Interviewer: The target is ribonuclease VapC36 from Mycobacterium tuberculosis: MIVDTSAVVALVQGERPHATLVAAALAGAHSPVMSAPTVAECLIVLTARHGPVARTIFERLRSEIGLSVSSFTAEHAAATQRAFLRYGKGRHRAALNFGDCMTYATAQLGHQPLLAVGNDFPQTDLEFRGVVGYWPGVA

The starting nanobody, numbered sequentially along its chain: QVQLVESGGGLVRTGGSLRLSCAASGSVSSKFYVKWYRQAPGLQREWIATILDDGETSYASSVEGRFTGSRENEETVYLYLNNLEPEDTAVYYCEVWVLLEFESYWGQGTQVTVSS

Predicted structure:
């Protein structure tokens, strides 16, 4: 299962109800993976909230949930462009940003489901195992 | 049930020092983390320090070198405020949480006032 930055941030911050739901999704998974550039994004986001100790927090989280890190290749870079053309911000209602497109590419090329929080990825063709944000039209 | 008590605030002159404490009671794991925040009148709450369960710390640039966090024991964390300036005047809060235990606890705040 590919893990997006949004899921990791939810787990670290303890943001309810998302943290509980992400943890439940992880309990059903045996191989959570995050690509190297997604780790970099995650560390920067966490550093803004916790300072430099964010790296220690992230490494403890990795140990607790068994999160592995995967390489990001030229093939992933090409898939990132395709994701943007199909689902990118300004082009599709999924509105994937730069980081989202890299996470999409990792999940698509790995043929794996995606764990994330929010409304963007559920509007793509990925197998989604995350937590959907609030939908104004469905409440 | 976890209860947090912040204390140690008060009135101090520019250049003075204070020691704030954040004391957690109840069923809190010994692995809890502490974050310190402050909120000046009319401003948003600002993160200022993080203290991990093993005593590792980090600070906002606005306070680094002047403020020092330390873990006293399994229940109490201190924040030492040194070389205080009028812009340090705020209500100071601690937040306590444990990684992967999805509850965080906040204290009531302690007022710090730095006079010229």
């Amino acid at each position: 299962m590919i893990v997006d930055t949004s899921a990791v941030v939810a787990l670290v911050q303890g943001e309810r109800p998302h943290a509980t739901l992400v943890a439940a999704a992880l309990a059903g998974a045996h191989s959570p993976v995050m690509s190297a550039p997604t780790v970099a994004e995650c560390l920067i986001v966490l550093t803004a909230r916790h300072g430099p100790v964010a790296r220690t927090i992230f490494e403890r989280l990795r140990s607790e949930i068994g999160l592995s890190v995967s390489s990001f290749t030229a093939e992933h870079a090409a898939a990132t462009q395709r994701a943007f053309l199909r689902y990118g911000k300004g082009r599709h209602r999924a509105a994937l940003n730069f980081g989202d497109c890299m996470t999409y590419a990792t999940a698509q090329l790995g043929h794996q489901p995606l764990l994330a929080v929010g409304n963007d990825f559920p509007q793509t063709d990925l197998e989604f195992r995350g937590v959907v944000g609030y939908w104004p039209g469905v409440a | 049930q976890v209860q947090l008590v912040e204390s140690g605030g008060g009135l101090v002159r520019t250049g003075g020092s204070l020691r704030l404490s954040c004391a957690a009671s109840g069923s809190v794991s010994s692995k809890f983390y502490v974050k310190w925040y402050r909120q000046a009148p009319g401003l948003q709450r600002e993160w200022i320090a993080t203290i991990l369960d093993d005593g590792e710390t980090s600070y906002a640039s606005s306070v680094e070198g002047r403020f020092t966090g330390s873990r006293e024991n399994e229940e109490t964390v201190y924040l030492y405020l040194n070389n205080l300036e009028p812009e340090d005047t705020a209500v100071y809060y601690c937040e306590v949480w444990v990684l992967l235990e999805f509850e965080s606890y906040w204290g009531q705040g302690t007022q710090v006032t730095v006079s010229s």

Designer: Every structure and binding effect here is computed; none is measured.

Interviewer: Explain what K35S, D53T, D54N and L100F do to predicted binding. Lys35 touches target Arg49 and His50, both aspartates form salt bridges with target Arg60, and Leu100 lies against target Leu11, Leu61 and Glu64.

Designer: They greatly impair predicted binding, leaving no reliable pose. Losing both negative charges beside Arg60 may contribute, but no edit is isolated.

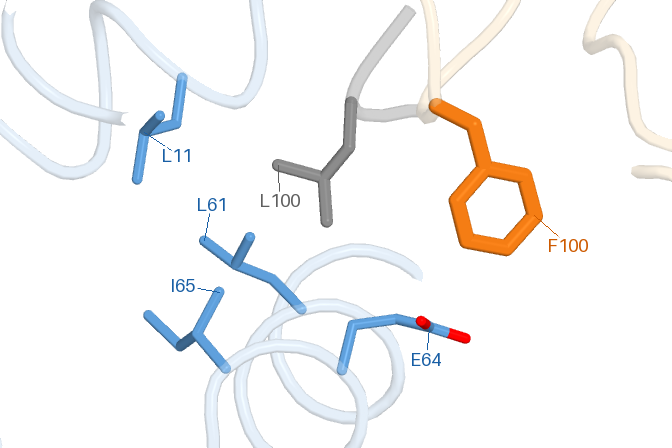
L100F overlaid on the earlier pose near target Leu11, Leu61 and Glu64, with the old side chain gray, the new orange and the target blue. Dashes in these pictures mark polar contacts in a single prediction; a bond that most other predictions lack is treated as absent in the text.

Interviewer: Is S58V expected to enhance or reduce affinity? Ser58 hydrogen-bonds to the target's His50 backbone and touches its Gly51, Pro52 and Val53.

Designer: Expected to reduce it sharply, with no dependable pose. Valine lacks the hydroxyl, and its branching probably crowds this turn of target backbone.

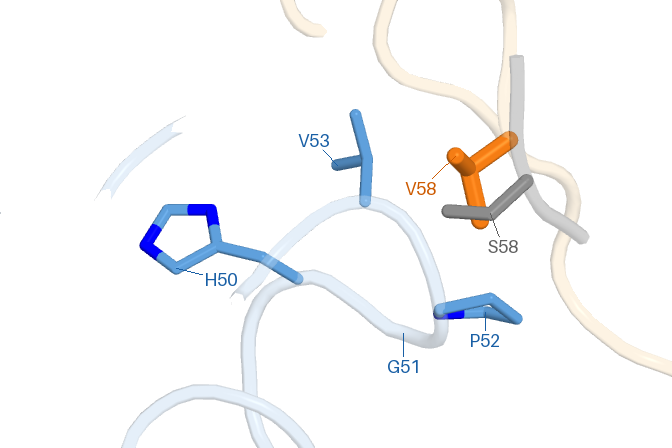
S58V beside target His50, Gly51, Pro52 and Val53.

Interviewer: Would Y33W, W97Y, L100I and E103R help or hurt? On the target, Tyr33 contacts Ile57 and Arg60, Trp97 meets Val12 and His50, Leu100 touches Leu11, Leu61 and Glu64, and Glu103 pairs with Arg16.

Designer: Help, by prediction, so this becomes the running best. Trp33 rests against Ile57 and Arg60, while Tyr97 hydrogen-bonds to the Leu11 backbone and touches Val12 and Gly14. Better aromatic fit may outweigh Ile100 losing most contact and Arg103 facing a like charge, though credit can't be divided.

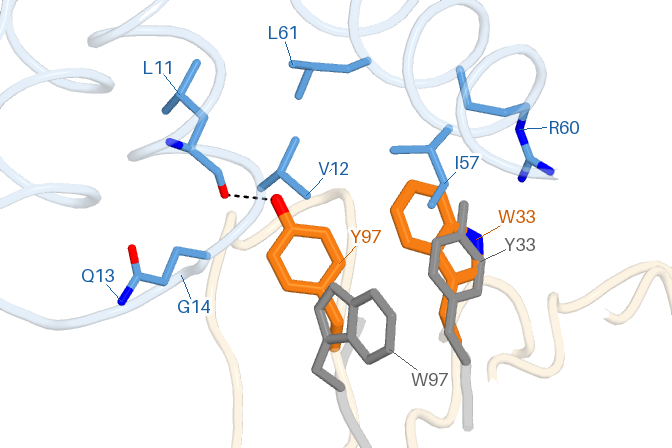
W97Y and Y33W with target Leu11, Val12, Gly14, Ile57 and Arg60.

Interviewer: Is the V28A, T57A variant predicted to bind more tightly than the running best? Val28 has no lasting target contact, and Thr57 only grazes target Val53.

Designer: Yes, more tightly in the prediction, and both edits carry forward. The contacts are essentially unchanged and don't explain the gain.

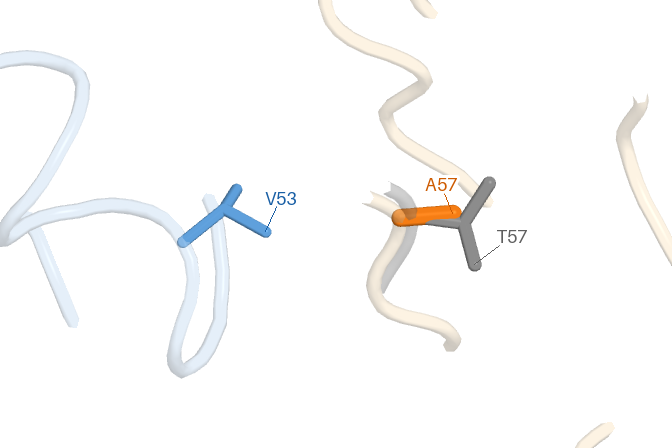
T57A near target Val53.

Interviewer: Suppose D53S were introduced, replacing an aspartate that pairs with target Arg60. What would happen to modelled binding?

Designer: It is predicted to weaken. Serine still hydrogen-bonds to Arg60, so the missing charge is the likely cost.

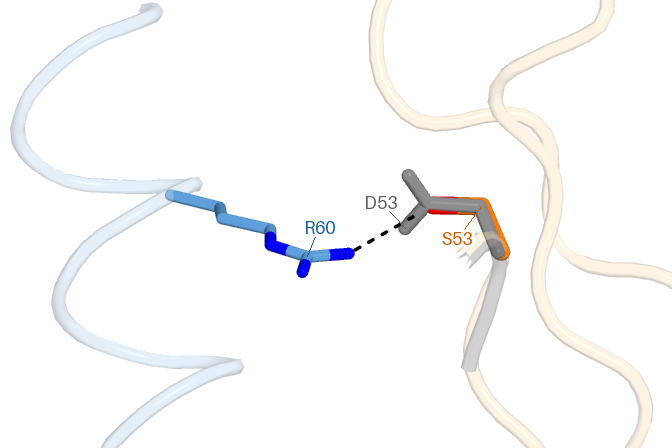
D53S beside target Arg60.

Interviewer: Tell me plainly whether W33V, D53F, D54Q and S104Q help or harm. Trp33 and both aspartates engage target Arg60, and Ser104 hydrogen-bonds to the target backbone at Gln13 and Gly14.

Designer: They harm predicted binding severely, and no credible pose emerges. Arg60 loses an aromatic neighbour and two acidic partners at once, a plausible cause.

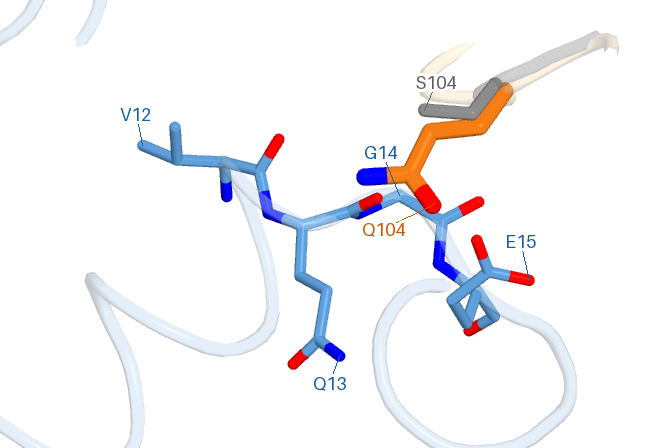
S104Q overlaid on the earlier pose near target Val12 through Glu15.

Interviewer: What do T50S, L52F, E56K and F102Y do? Thr50, Leu52 and Glu56 all touch target Val53, Glu56 hydrogen-bonds to target Thr56, and Phe102 sits among target Leu11, Ala23, Leu61, Glu64 and Ile65.

Designer: They strongly impair modelled binding. Phe52 and Tyr102 keep most of the old packing, but Lys56 brings positive charge near Arg60, and the binder's Ser58 loses its bond to target His50. Either could contribute.

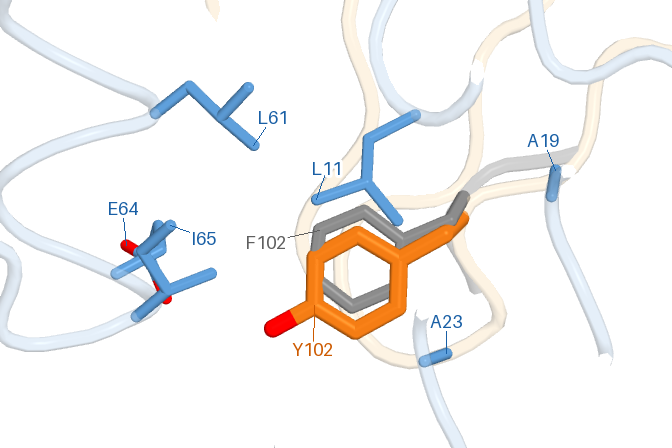
F102Y among target Leu11, Ala23, Leu61 and Ile65.

Interviewer: Is T50I expected to raise or lower affinity? Thr50 lies against target Val53.

Designer: Expected to raise it, giving a new running best. Ile50 leans on target His50 instead, and a larger nonpolar side chain probably fits better against that ring.

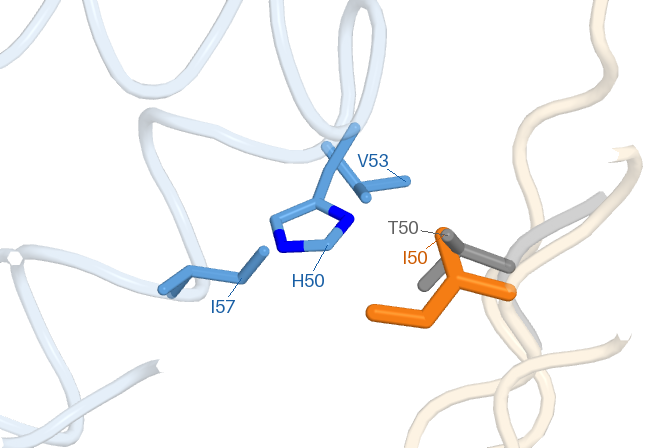
T50I with target His50, Val53 and Ile57.

Interviewer: Would E56M with F102K help or hurt? Glu56 bonds to target Thr56, and Phe102 covers the largely nonpolar patch around target Leu11 and Leu61.

Designer: Hurt badly, the prediction says. Met56 touches Thr56 without the hydrogen bond. Lys102 gains a salt bridge to target Glu64 but keeps only Leu11 of its packing, apparently a poor trade.

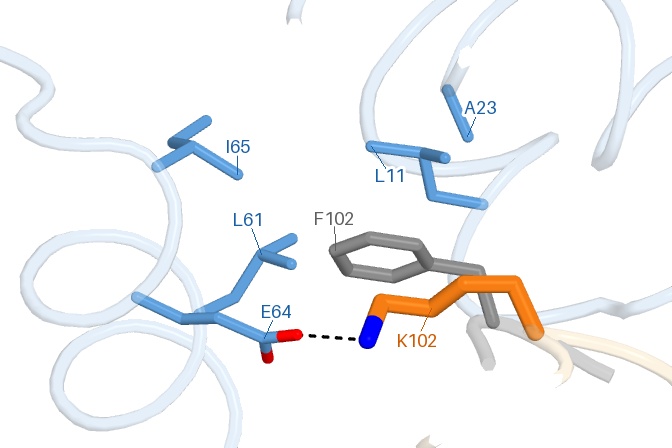
F102K with target Leu11, Leu61 and Glu64.

Interviewer: Is a variant with L52V, D53Y, Y97H and S104A predicted to bind more tightly? Leu52 touches target Thr56, Asp53 pairs with target Arg60, and Tyr97 and Ser104 bond to the target backbone between Leu11 and Gly14.

Designer: No, far less tightly, as computed. Val52 adds contacts and His97 bonds to target Val12, but Tyr53 gives up the salt bridge and Ala104 the bond to Gln13. Those polar losses may dominate.

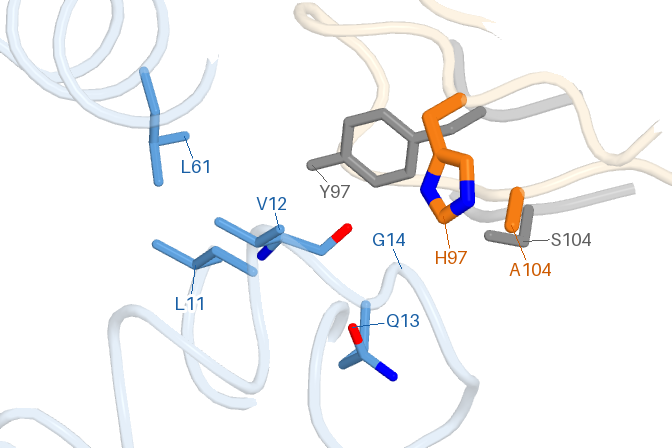
Y97H and S104A beside target Leu11 through Gly14.

Interviewer: Suppose L52I and D54E were introduced. Leu52 contacts target Thr56, and Asp54 forms a salt bridge with target Arg60.

Designer: Predicted binding would weaken. Ile52 shifts to target Val53 and Ile57, and Glu54 makes no stable contact. This pair alone can't show which matters.

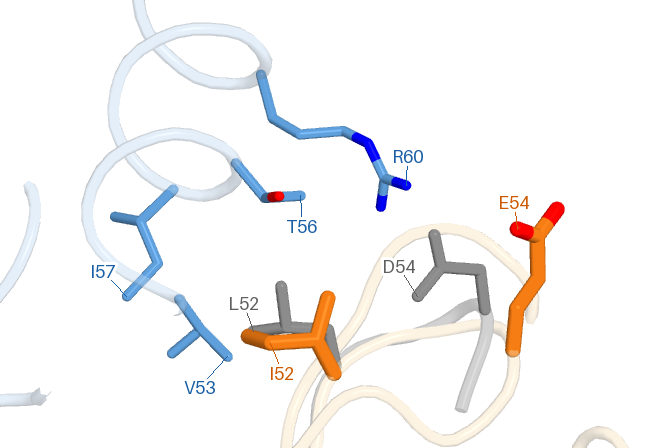
L52I and D54E with target Val53, Thr56, Ile57 and Arg60.

Interviewer: Plainly, does D54E alone help or harm, starting again from the aspartate paired with target Arg60?

Designer: Neither, really, by prediction, and the running best stays. The salt bridge disappears, so it seems dispensable, at least with an acid retained. That points to L52I in the previous variant, perhaps because isoleucine branches nearer the backbone.

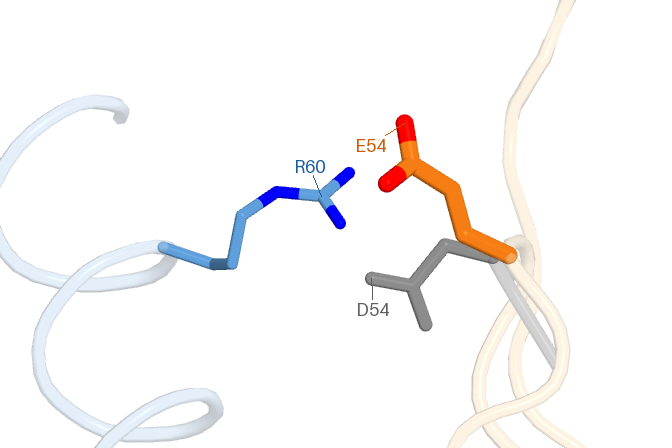
D54E near target Arg60.

Interviewer: Explain the effect of L52I, D54R, L99Y and S104Y. On the target, Leu52 touches Thr56, Asp54 pairs with Arg60, Leu99 meets Arg60 and Leu61, and Ser104 bonds to Gln13 and Gly14.

Designer: They greatly impair computed binding. Arg54 confronts Arg60 with a like charge, Tyr99 leaves Leu61, and Tyr104 bonds to target Val12 instead. Repulsion and added bulk are plausible causes, alongside the suspect Ile52.

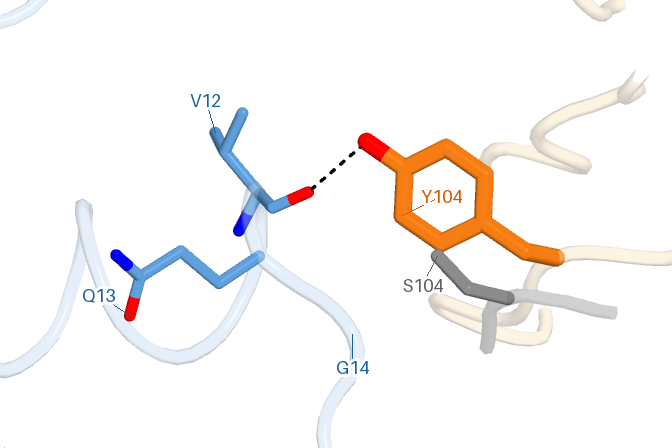
S104Y beside target Val12, Gln13 and Gly14.

Interviewer: Are I50N, D54R, F102T and S104T expected to enhance or reduce affinity? The old residues touch, respectively, the target's His50, Arg60, Leu11 patch and Gln13 backbone.

Designer: Expected to reduce it greatly, with no trustworthy pose. Two nonpolar contacts turn polar and a positive charge replaces an acid, so several causes are possible.

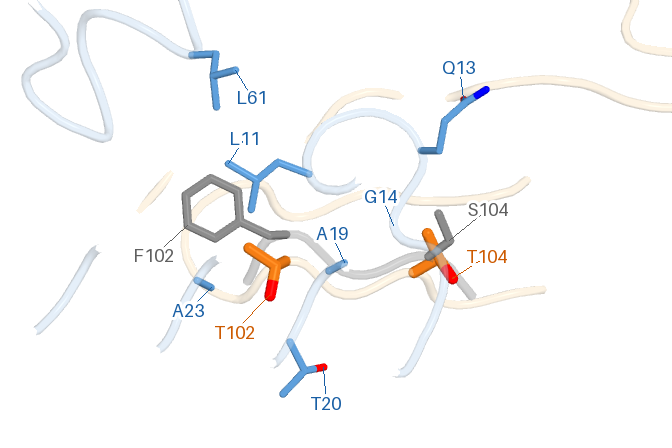
F102T and S104T with target Leu11, Gln13, Gly14 and Ala23.

Interviewer: Would F102S alone help or hurt? The ring contacts target Leu11, Ala23, Leu61, Glu64 and Ile65.

Designer: Hurt, and heavily, in the prediction. Serine merely brushes target Leu11, Gly14 and Ala19. This edit stands alone, so it is good evidence that the patch needs a large nonpolar group.

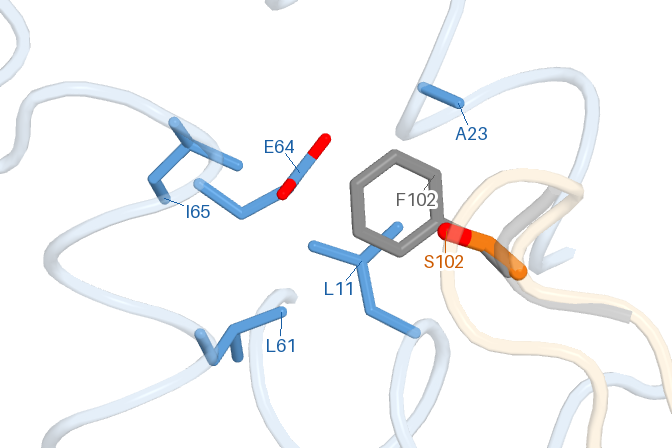
F102S with target Leu11, Ala23, Leu61 and Ile65.

Interviewer: Is the S58R, Y97F variant expected to bind more tightly than the running best? Ser58 bonds to the target backbone at His50 and Val53, and Tyr97 does so at Leu11.

Designer: No, much less tightly by prediction, without a settled pose. Both hydroxyls go, and arginine may be too large where valine also fared poorly. The effect of Y97F itself remains unknown.

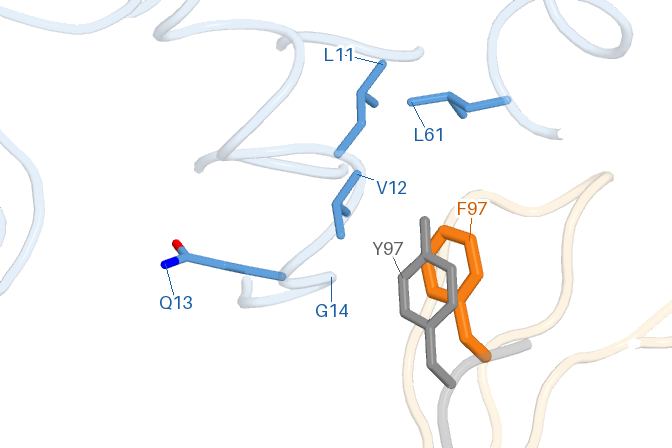
Y97F beside target Leu11 through Gly14.

Interviewer: Suppose W33F accompanied F102S. Trp33 lies against target Ile57 and Arg60, and Phe102 fills the target's Leu11 patch.

Designer: Modelled binding would weaken greatly. Phe33 keeps both contacts, while Ser102 only skims the patch. F102S alone already causes a large drop, so this says little about W33F.

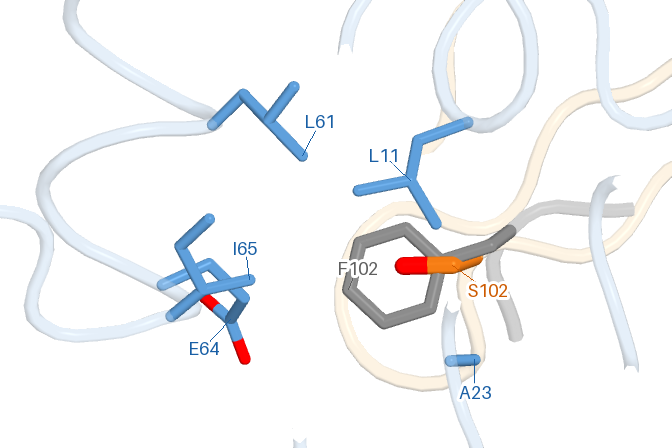
F102S among target Leu11, Ala23, Leu61, Glu64 and Ile65.

Interviewer: Tell me whether F32K, I50T, A57T and I100R help or harm. Phe32 has no steady contact, Ile50 touches target His50, and Ala57 and Ile100 graze target Val53 and Glu64, respectively.

Designer: They harm predicted binding. The new residues make little contact, Thr50 loses His50, and the binder's Lys31 now approaches target Arg60. Undoing T50I and T57A, both from earlier gains, may account for it.

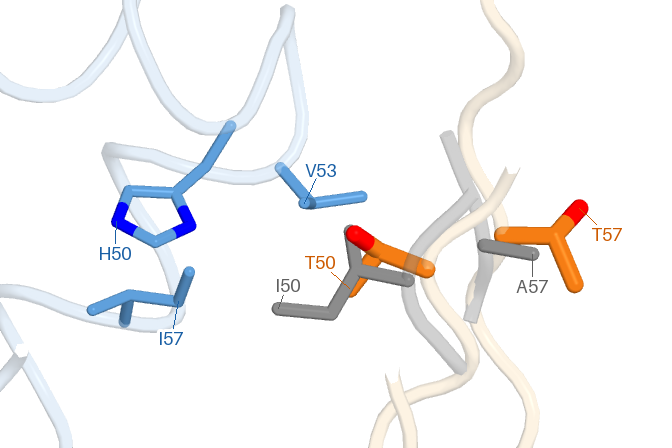
I50T and A57T with target His50, Val53 and Ile57.

Interviewer: Which design comes out best overall?

Designer: The one carrying V28A, Y33W, T50I, T57A, W97Y, L100I and E103R. It is predicted to bind far better than the start, with a confidently modelled interface.

Its sequence is: QVQLVESGGGLVRTGGSLRLSCAASGSASSKFWVKWYRQAPGLQREWIAIILDDGEASYASSVEGRFTGSRENEETVYLYLNNLEPEDTAVYYCEVYVLIEFRSYWGQGTQVTVSS

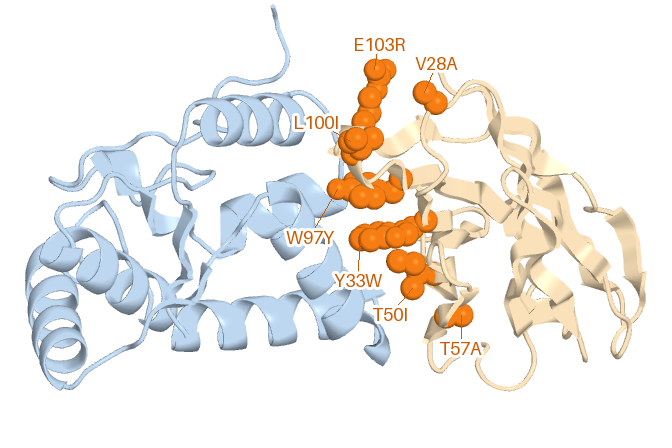
The final complex, with the target pale blue, the binder pale orange and side chains changed from the start as orange spheres.

Interviewer: What does this target want from a binder?

Designer: The predictions favor a large nonpolar side chain like Phe102 over the target's Leu11, Ala23, Leu61 and Ile65, and an acid at binder position 53 facing target Arg60. Position 54 accepts aspartate or glutamate. Near the target's His50 and Val53, they favor nonpolar Ile50 and a small hydrogen-bonding Ser58, with leucine apparently preferable to isoleucine at 52.

Support is less direct for the binder's Trp33 and Leu99 against target Arg60, Glu56 bonding to target Thr56, and Tyr97 and Ser104 holding the target backbone from Leu11 to Gly14, since those change only in groups.

The predictions argue against shrinking Phe102, enlarging Ser58 or neutralizing Asp53 and, more tentatively, against placing positive charge near target Arg60.